Client: The target is an XRE family transcriptional regulator from Morganellaceae.

Target sequence: MQSSDRLRIEREKLGLTQIEIAKTCGVSYRTYCDYEAGKTEPKASFFAQLDEMGADVLFILTGQYSAKSNISVEEQKLIENYRAMSEESRLNMQAVGNVFAQSTSGKRIKNG

Starting antibody Fv: VH: QVQLQESGPGLVKPSETLSLTCTVSGFSLKFIPSHWVRQAPGKGLEWLGVILQRGITNYNTPFTSRLTISVDTSKNQFSLKLSSVTAADTAVYYCARTETGGIDHWGQGTLVTVSS VL: EIVLTQSPDFQSVTPKEKVTITCRASQSVGNSLHWYQQKPDQSPKLLIKHASQSLSGIPSRFSGSGSGTDFTLTINSLEAEDAATYYCQQDKSPSRTFGQGTKLEIK

Modelled complex:
Amino acid sequence: MQSSDRLRIEREKLGLTQIEIAKTCGVSYRTYCDYEAGKTEPKASFFAQLDEMGADVLFILTGQYSAKSNISVEEQKLIENYRAMSEESRLNMQAVGNVFAQSTSGKRIKNG
Amino acid sequence: QVQLQESGPGLVKPSETLSLTCTVSGFSLKFIPSHWVRQAPGKGLEWLGVILQRGITNYNTPFTSRLTISVDTSKNQFSLKLSSVTAADTAVYYCARTETGGIDHWGQGTLVTVSS
Amino acid sequence: EIVLTQSPDFQSVTPKEKVTITCRASQSVGNSLHWYQQKPDQSPKLLIKHASQSLSGIPSRFSGSGSGTDFTLTINSLEAEDAATYYCQQDKSPSRTFGQGTKLEIK
């Protein structure tokens, strides 16, 4: 899957036709169609506009969804709590996390 | 929960302006195209227009001279104004939205009657 | 303007039968065609998006097919609750349009 295909996917998530996204981003319809066809690559400023409108620009560029897309509410709470901990508490949490993950998988985690 | 709710006067006199408001919840009008669609009694669906990201509007061609759609993102509201109404503008008016294709959520609709 | 013409305008059908409704566009809309169900005194409900994509919460008996100018909505094994009016709608152009509707009644 090319970045141009992922651009189309994100446009559809925005609910926009090709003519409409061109209009909202200040490029010609032909210029935008060339982007989705993979004939030319957009400037950085175009991607900044997509990000402002709620598109997942990391996904467009790399094929990997941004952190917002991949982290559950529960995972986000864990991350926020971890960041609020002291350094000593973070190390203890890492050790506890390793033990639980190892016992669940039934596999020994190799230090290394 | 995504919700859209139409509000406004149910009766409008001929030659006056029909004015409706849609209040939304569960999504942001900043990021989601939002539509007005109407249906005359016993008739089919008629798309009126959409307000897009950055306030860009597209109107159905017959309505371009009479129709204004606007948005107030701070109130989660977008509105319809249709000027110079006649009996032909009597219809149920729906507000609605598009997230990933098609018009995926609709308000319950509000009947507006144009009569002397 | 892209005109959508549905066929038939009206159909009386028996439960458990297969029903097909067609939508013809006056020019190509690619797969930018969507299907809606509207029951009496209710708002329309999106059934199928992008010609053939199913939606969560929609019974599997509803399916869509086609591309370009010719599209079909199929209801396999019709149920009594499917009595409604069905609309196609395109959003290939900035000016969206609906078909005139197909009313299904149960015998």
């Amino acid at each position: 899957m090319q970045s141009s295909d992922r651009l189309r996917i994100e446009r559809e998530k925005l609910g926009l036709t090709q003519i409409e996204i061109a209009k909202t981003c200040g490029v010609s319809y032909r210029t935008y169609c060339d982007y989705e066809a993979g004939k030319t690559e957009p400037k950085a400023s175009f991607f900044a506009q997509l990000d402002e409108m709620g598109a997942d620009v990391l996904f467009i560029l790399t094929g990997q969804y941004s952190a917002k897309s991949n982290i559950s509410v529960e995972e986000q709470k864990l991350i926020e709590n971890y960041r609020a901990m002291s350094e000593e508490s973070r190390l203890n949490m890492q050790a506890v996390g390793n033990v639980f993950a190892q016992s669940t998988s039934g596999k020994r985690i190799k230090n290394g | 929960q995504v919700q859209l709710q139409e509000s406004g006067p149910g009766l409008v006199k001929p030659s006056e302006t029909l004015s409706l408001t849609c209040t939304v919840s569960g999504f942001s009008l900043k990021f989601i195209p939002s539509h007005w669609v109407r249906q005359a009694p016993g008739k089919g669906l008629e798309w009126l227009g959409v307000i897009l990201q950055r306030g860009i509007t597209n109107y159905n061609t017959p309505f371009t001279s009479r129709l204004t759609i606007s948005v107030d993102t701070s109130k989660n509201q977008f509105s319809l104004k249709l000027s110079s109404v006649t009996a032909a503008d009597t219809a149920v008016y729906y507000c609605a939205r598009t997230e990933t294709g098609g018009i995926d959520h609709w308000g319950q609709g509000t009947l507006v009657t144009v009569s002397s | 303007e892209i005109v959508l013409t549905q066929s038939p305008d009206f159909q009386s059908v028996t439960p458990k039968e297969k029903v097909t409704i067609t939508c013809r566009a006056s020019q190509s809309v690619g797969n930018s065609l969507h299907w809606y169900q509207q029951k009496p005194d209710q708002s329309p409900k999106l059934l199928i998006k992008h010609a053939s994509q199913s939606l969560s919460g929609i019974p599997s008996r509803f399916s869509g097919s086609g591309s370009g100018t010719d599209f079909t909505l199929t209801i396999n094994s019709l149920e009594a609750e499917d009595a409604a009016t069905y609309y196609c709608q395109q959003d290939k152009s900035p000016s969206r349009t609906f078909g005139q509707g197909t009313k299904l009644e149960i015998k």

Consultant: Every structure and binding verdict here comes from computation rather than experiment.

Client: The first step is HC G101I + LC D91N, numbering sequentially along the heavy (HC) and light (LC) chains. How does it change affinity?

Consultant: It probably raises it. In CDR-H3, HC G101 only grazes target E12, whereas isoleucine packs against it. In CDR-L3, LC N91 rests on target T17, which the aspartate hardly reaches. Added surface and the removal of a negative charge may both help, but their contributions can't be separated. Both mutations enter the parent sequence, on which the next step builds.

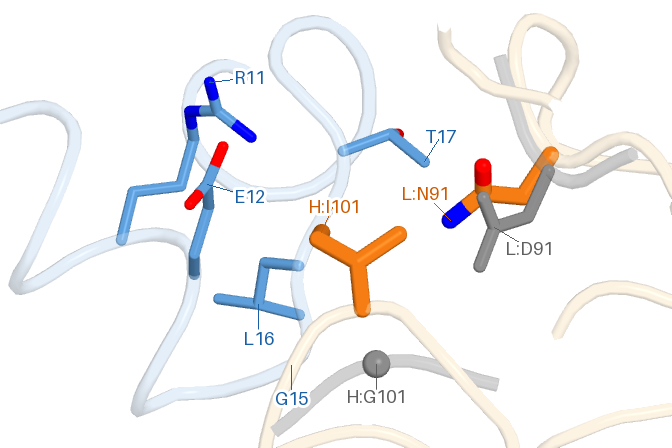
HC G101I + LC D91N, with old side chains gray, new ones orange, and target R11, E12, G15, L16 and T17 blue. These views use one predicted model apiece and draw its polar contacts as dashes; a bond that most other predictions lack is treated as absent in the text.

Client: Is the LC P94L version a better binder than the parent sequence?

Consultant: Yes, it's predicted to be far better. This CDR-L3 proline packs against target I19 alone, while leucine covers I19, E20 and K23, plausibly because it reaches further along that helix. Hydrogen bonds also form from the HC T57 backbone to target K23 and from LC K92 to target Y29, although HC P33 leaves target L14 and HC N58 loses its bond to target E20. The mutation is kept.

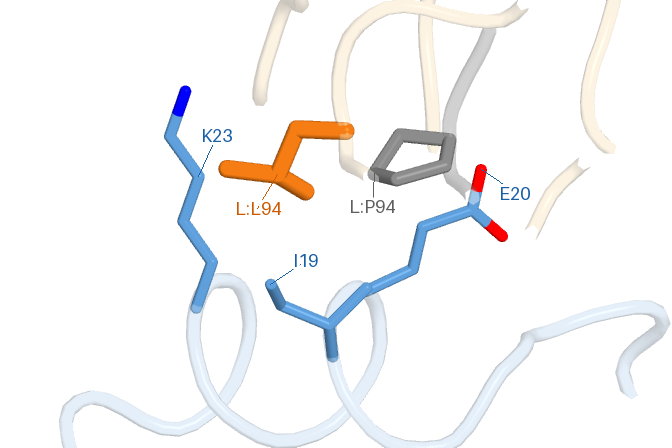
LC P94L beside target I19, E20 and K23.

Client: Is LC K92Y a help, a hindrance or neither?

Consultant: A hindrance, by prediction. The CDR-L3 lysine hydrogen-bonds to target Y29, while tyrosine merely brushes target I19 and Y29. A rigid ring seems less able than a flexible chain to place its polar tip there. Lysine stays.

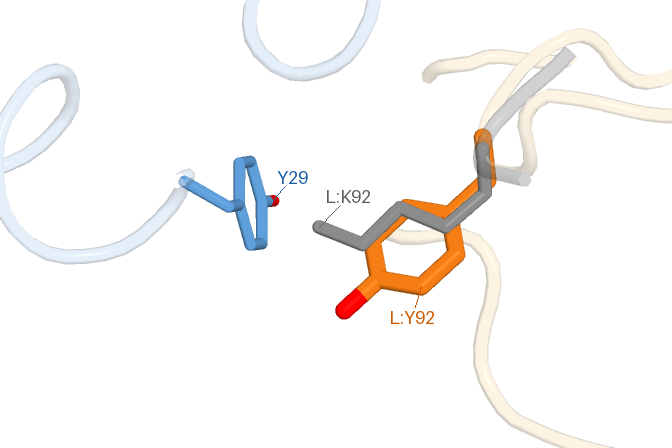
LC K92Y beside target Y29.

Client: What does HC L52Y do to affinity?

Consultant: It probably lowers it sharply. In CDR-H2, leucine lies against target L16 and E20, and with tyrosine the model finds no reliable binding arrangement. The ring may be too large, though there are no new contacts to confirm that. The parent sequence stands.

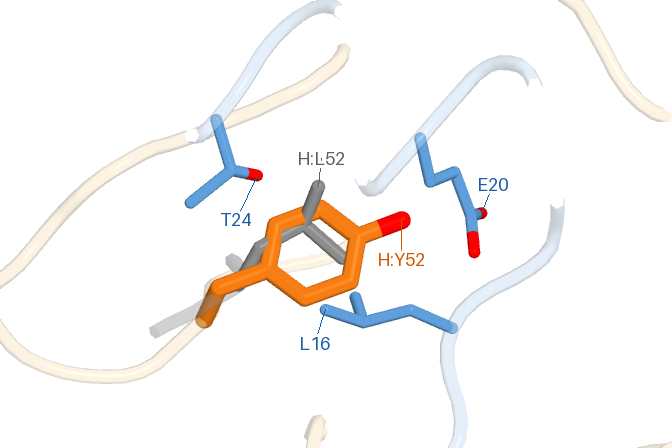
HC L52Y laid onto the parent's pose, with target L16, E20 and T24.

Client: Does HC L52I make a better binder?

Consultant: No, it's expected to be poorer, so leucine remains. Isoleucine still meets target L16 and E20, but HC I56 comes off target T24, while HC R54 gains a hydrogen bond to target Q49. Branching nearer the backbone may shift the loop, suggesting that shape matters here as well as hydrophobicity.

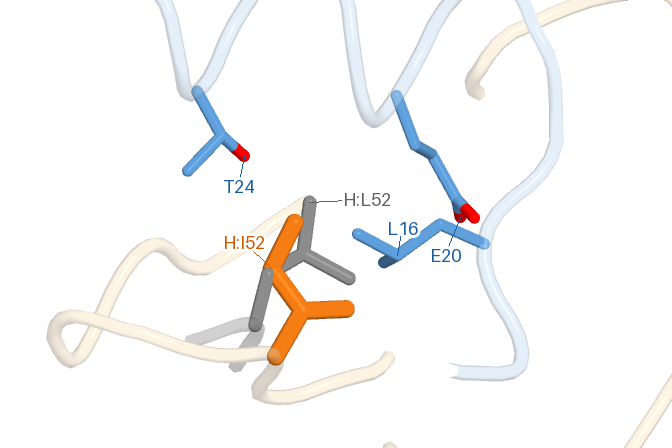
HC L52I beside target L16, E20 and T24.

Client: What is your verdict on LC R96Y?

Consultant: A major predicted hindrance. This CDR-L3 arginine forms a salt bridge with target E20, and the tyrosine variant cannot be placed with confidence. A neutral ring can't replace that charge pairing, which is the likely cause. Arginine is retained.

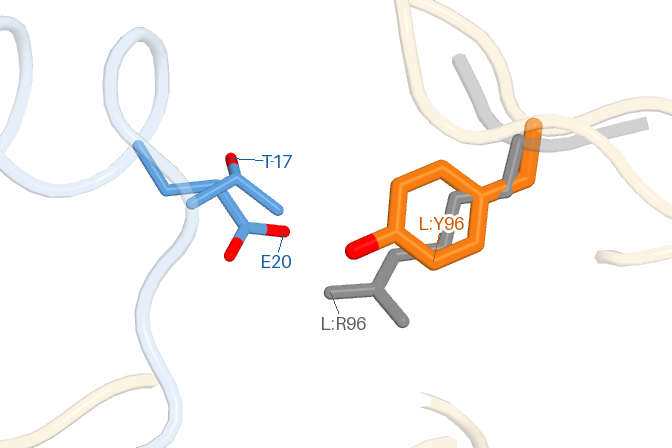
LC R96Y overlaid on the parent's pose, with target T17 and E20.

Client: How does HC F31Y + LC S93D affect affinity?

Consultant: It probably leaves it unchanged. Either ring at HC 31, in CDR-H1, packs against target M53 and G54, and either residue at LC 93, in CDR-L3, only skims target I19. The added hydroxyl and charge appear to find no partner. Neither mutation is carried forward.

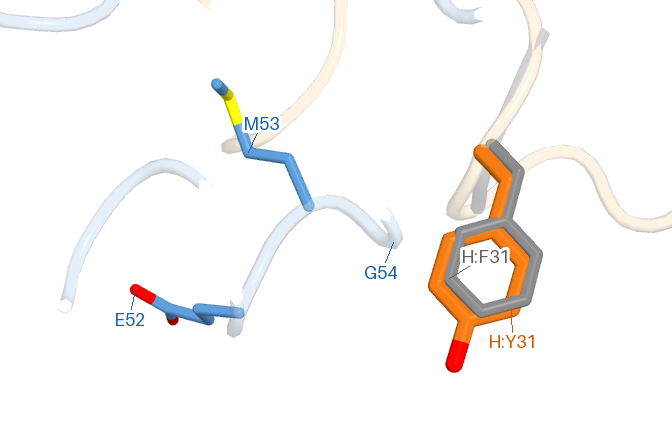
HC F31Y beside target E52, M53 and G54.

Client: Is the HC I32K version better than the parent sequence?

Consultant: Yes, it's the better binder in the model. The CDR-H1 isoleucine has no lasting target contact, whereas lysine hydrogen-bonds to the backbone of target K13. That residue lies near a helix end, where exposed carbonyls may welcome a positive donor. HC R54 also gains a bond to target Q49, while HC F31 leaves target M53 and G54. The mutation joins the parent sequence.

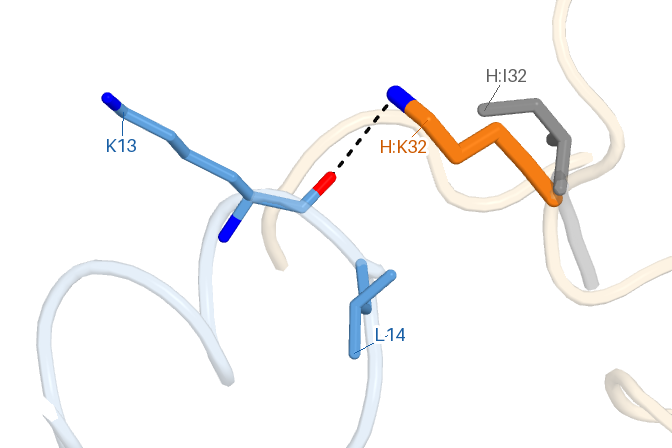
HC I32K beside target K13 and L14.

Client: Does HC E99L help or hinder?

Consultant: Neither, according to the prediction. In this parent, the CDR-H3 glutamate only grazes target E12, K13 and G15, and leucine does the same. With so little contact, the side chain's charge seems unimportant. Glutamate stays.

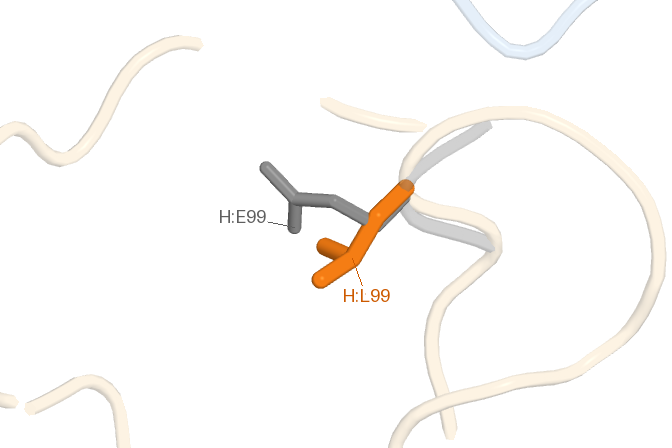
HC E99L, with no target residue close enough to draw.

Client: How does HC T98Y change affinity?

Consultant: It probably lowers it greatly. The CDR-H3 threonine sits against target G15, which tyrosine scarcely touches. Glycine allows a close approach to the backbone, so a bulky ring may not fit. HC F31 regains target M53 and G54, and HC P33 picks up target L16, but these apparently don't compensate. The mutation is dropped.

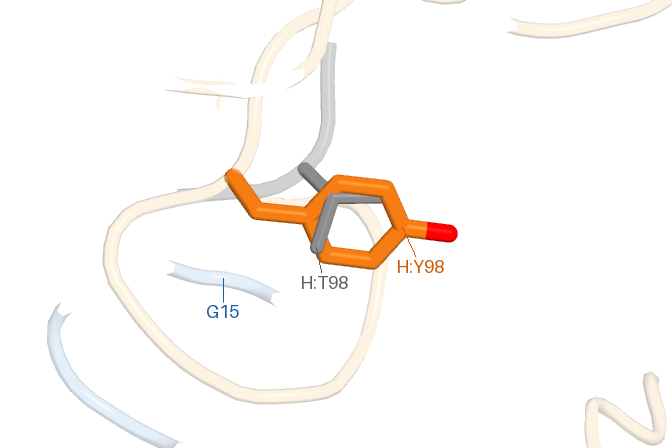
HC T98Y beside target G15.

Client: Would HC Q53Y bind better than the parent sequence?

Consultant: No, they're predicted to be on par. Both CDR-H2 residues hydrogen-bond to the backbone of target L14 and pack against target L16 and M53. Tyrosine adds packing on target L14, and HC S28 meets target V73, but HC R54 loses packing on target T24 and M53, as does HC I56 on T24. Gains and losses may cancel, and glutamine remains.

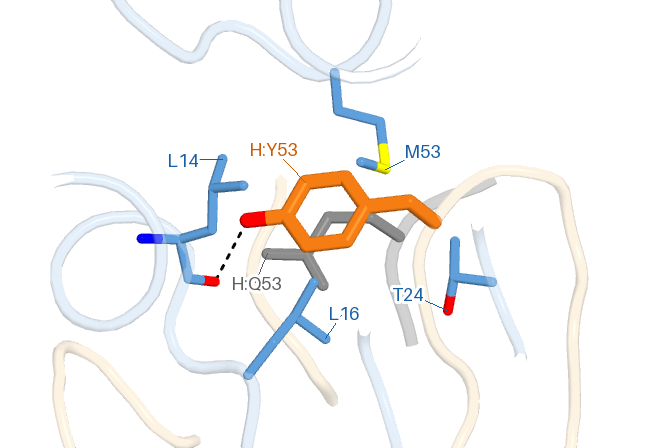
HC Q53Y among target L14, L16, T24 and M53.

Client: Is LC N91E a help or a hindrance?

Consultant: Neither, really, as modelled. Glutamate packs against target T17 just as asparagine does, so this CDR-L3 position appears to tolerate a negative charge. That makes charge removal a less likely explanation for the first step. Asparagine stays.

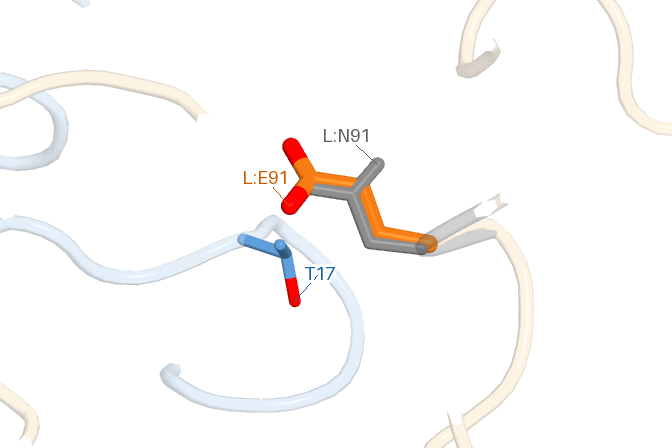
LC N91E beside target T17.

Client: What happens to affinity with HC L52K + LC L94F?

Consultant: It probably falls steeply. The two leucines together cover target L16, I19, E20 and K23. The variant sits differently, with HC K52 forming a salt bridge to target D51 and LC F94 just brushing that residue. A charge in a hydrophobic contact or an oversized ring could each upset the original fit, and this step can't distinguish them. Neither is kept.

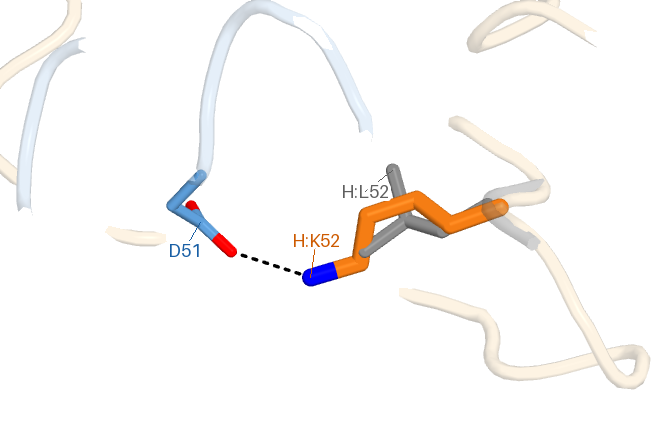
HC L52K with target D51, the parent laid onto the variant's pose.

Client: Is the HC K32Y version a better binder?

Consultant: No, it's predicted to be much poorer. Tyrosine only grazes target K13, losing lysine's bond to that backbone. HC R54 also loses its bond to target Q49, and HC I56 leaves target T24, although HC F31 returns to target M53 and G54. Like isoleucine, tyrosine seems unable to supply a well-placed donor, so lysine is retained.

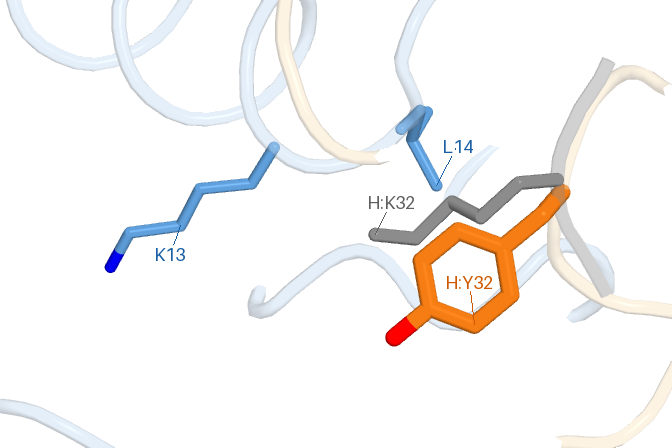
HC K32Y beside target K13 and L14.

Client: How do you judge HC Q53S + HC E99L: help, hindrance or neither?

Consultant: An expected hindrance. Serine loses glutamine's bond to the target L14 backbone and its packing on L16 and M53, leaving only faint contact with target T24 and M53. HC R54 also comes off target M53, while HC 99 remains marginal. Since HC E99L alone is neutral, serine is the likely cause, presumably because it is too short. The parent sequence is unchanged.

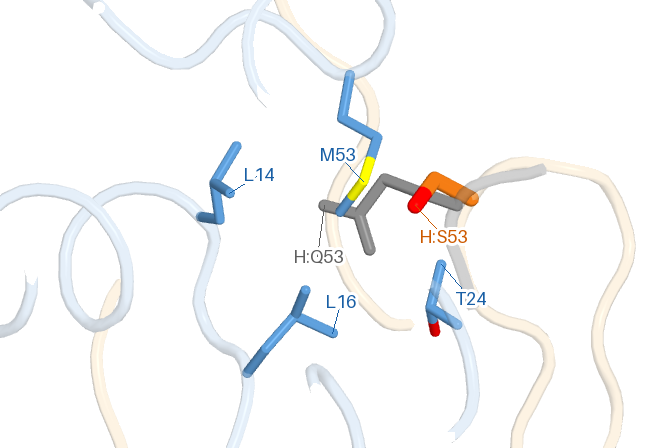
HC Q53S among target L14, L16, T24 and M53.

Client: How does HC R54D alter affinity?

Consultant: It probably lowers it drastically. This CDR-H2 arginine forms a salt bridge with target E52, hydrogen-bonds to target Q49 and the T24 backbone, and packs against target T24, Q49 and M53. Aspartate yields no trustworthy complex, plausibly because it lacks the reach and would face a like charge. Arginine stays.

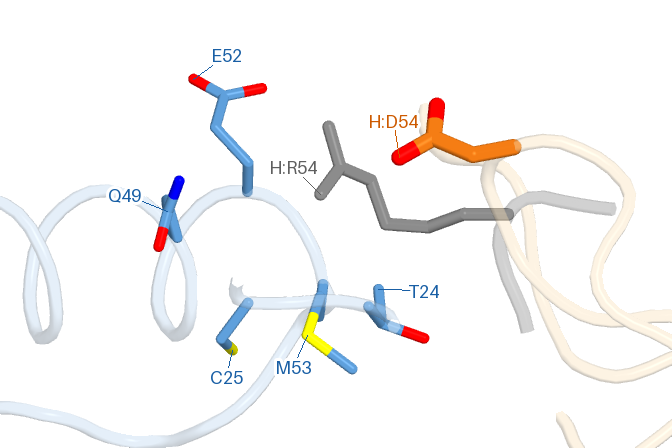
HC R54D laid onto the parent's pose, with target T24, C25, Q49, E52 and M53.

Client: Does HC L52F give a better binder than the parent sequence?

Consultant: No, a far poorer one is predicted. Leucine fits against target L16 and E20, while phenylalanine, like tyrosine, leaves the binding arrangement uncertain. That points to the ring's bulk, rather than tyrosine's hydroxyl, as the problem. Leucine is kept.

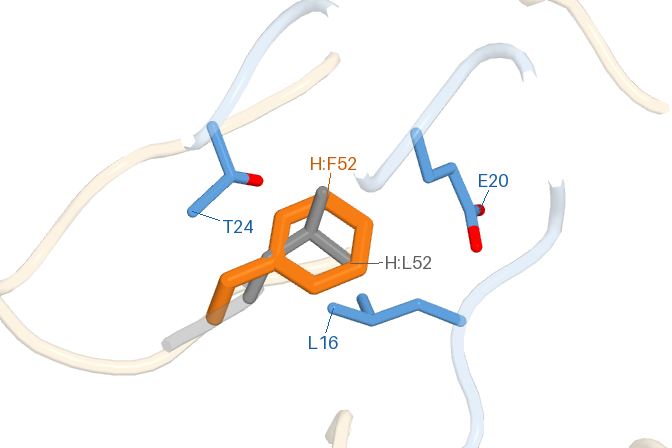
HC L52F overlaid on the parent's pose, with target L16, E20 and T24.

Client: Which design ranks highest overall?

Consultant: The one carrying HC I32K + HC G101I + LC D91N + LC P94L. It is predicted to bind far better than the start, with a confidently modelled interface.

Its sequence is: VH: QVQLQESGPGLVKPSETLSLTCTVSGFSLKFKPSHWVRQAPGKGLEWLGVILQRGITNYNTPFTSRLTISVDTSKNQFSLKLSSVTAADTAVYYCARTETIGIDHWGQGTLVTVSS VL: EIVLTQSPDFQSVTPKEKVTITCRASQSVGNSLHWYQQKPDQSPKLLIKHASQSLSGIPSRFSGSGSGTDFTLTINSLEAEDAATYYCQQNKSLSRTFGQGTKLEIK

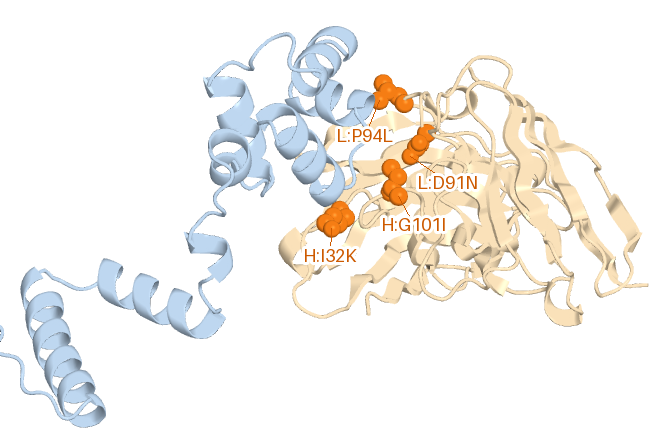
The whole final complex, with the target pale blue, the binder pale orange and side chains that differ from the start as orange spheres.

Client: What does this target want from a binder?

Consultant: The predictions favor long, positive side chains with specific partners: HC R54 at target E52, LC R96 at target E20, HC K32 at the target K13 backbone and LC K92 at target Y29. They also favor leucine at HC 52, against target L16 and E20, and at LC 94, along target I19, E20 and K23. HC 53 appears to need a donor that reaches the target L14 backbone, either glutamine or tyrosine, while compact threonine suits HC 98 against target G15.

HC I101 and LC N91 are supported only as a pair, and HC I101 is not among the final design's main contacts. There seems to be some latitude at HC 31, HC 99, LC 91 and LC 93.

The predictions argue against aromatic rings or isoleucine at HC 52, tyrosine at HC 32, HC 98, LC 92 or LC 96, serine at HC 53 and aspartate at HC 54. Extra size appears useful where it reaches the target without displacing a close fit or a polar partner.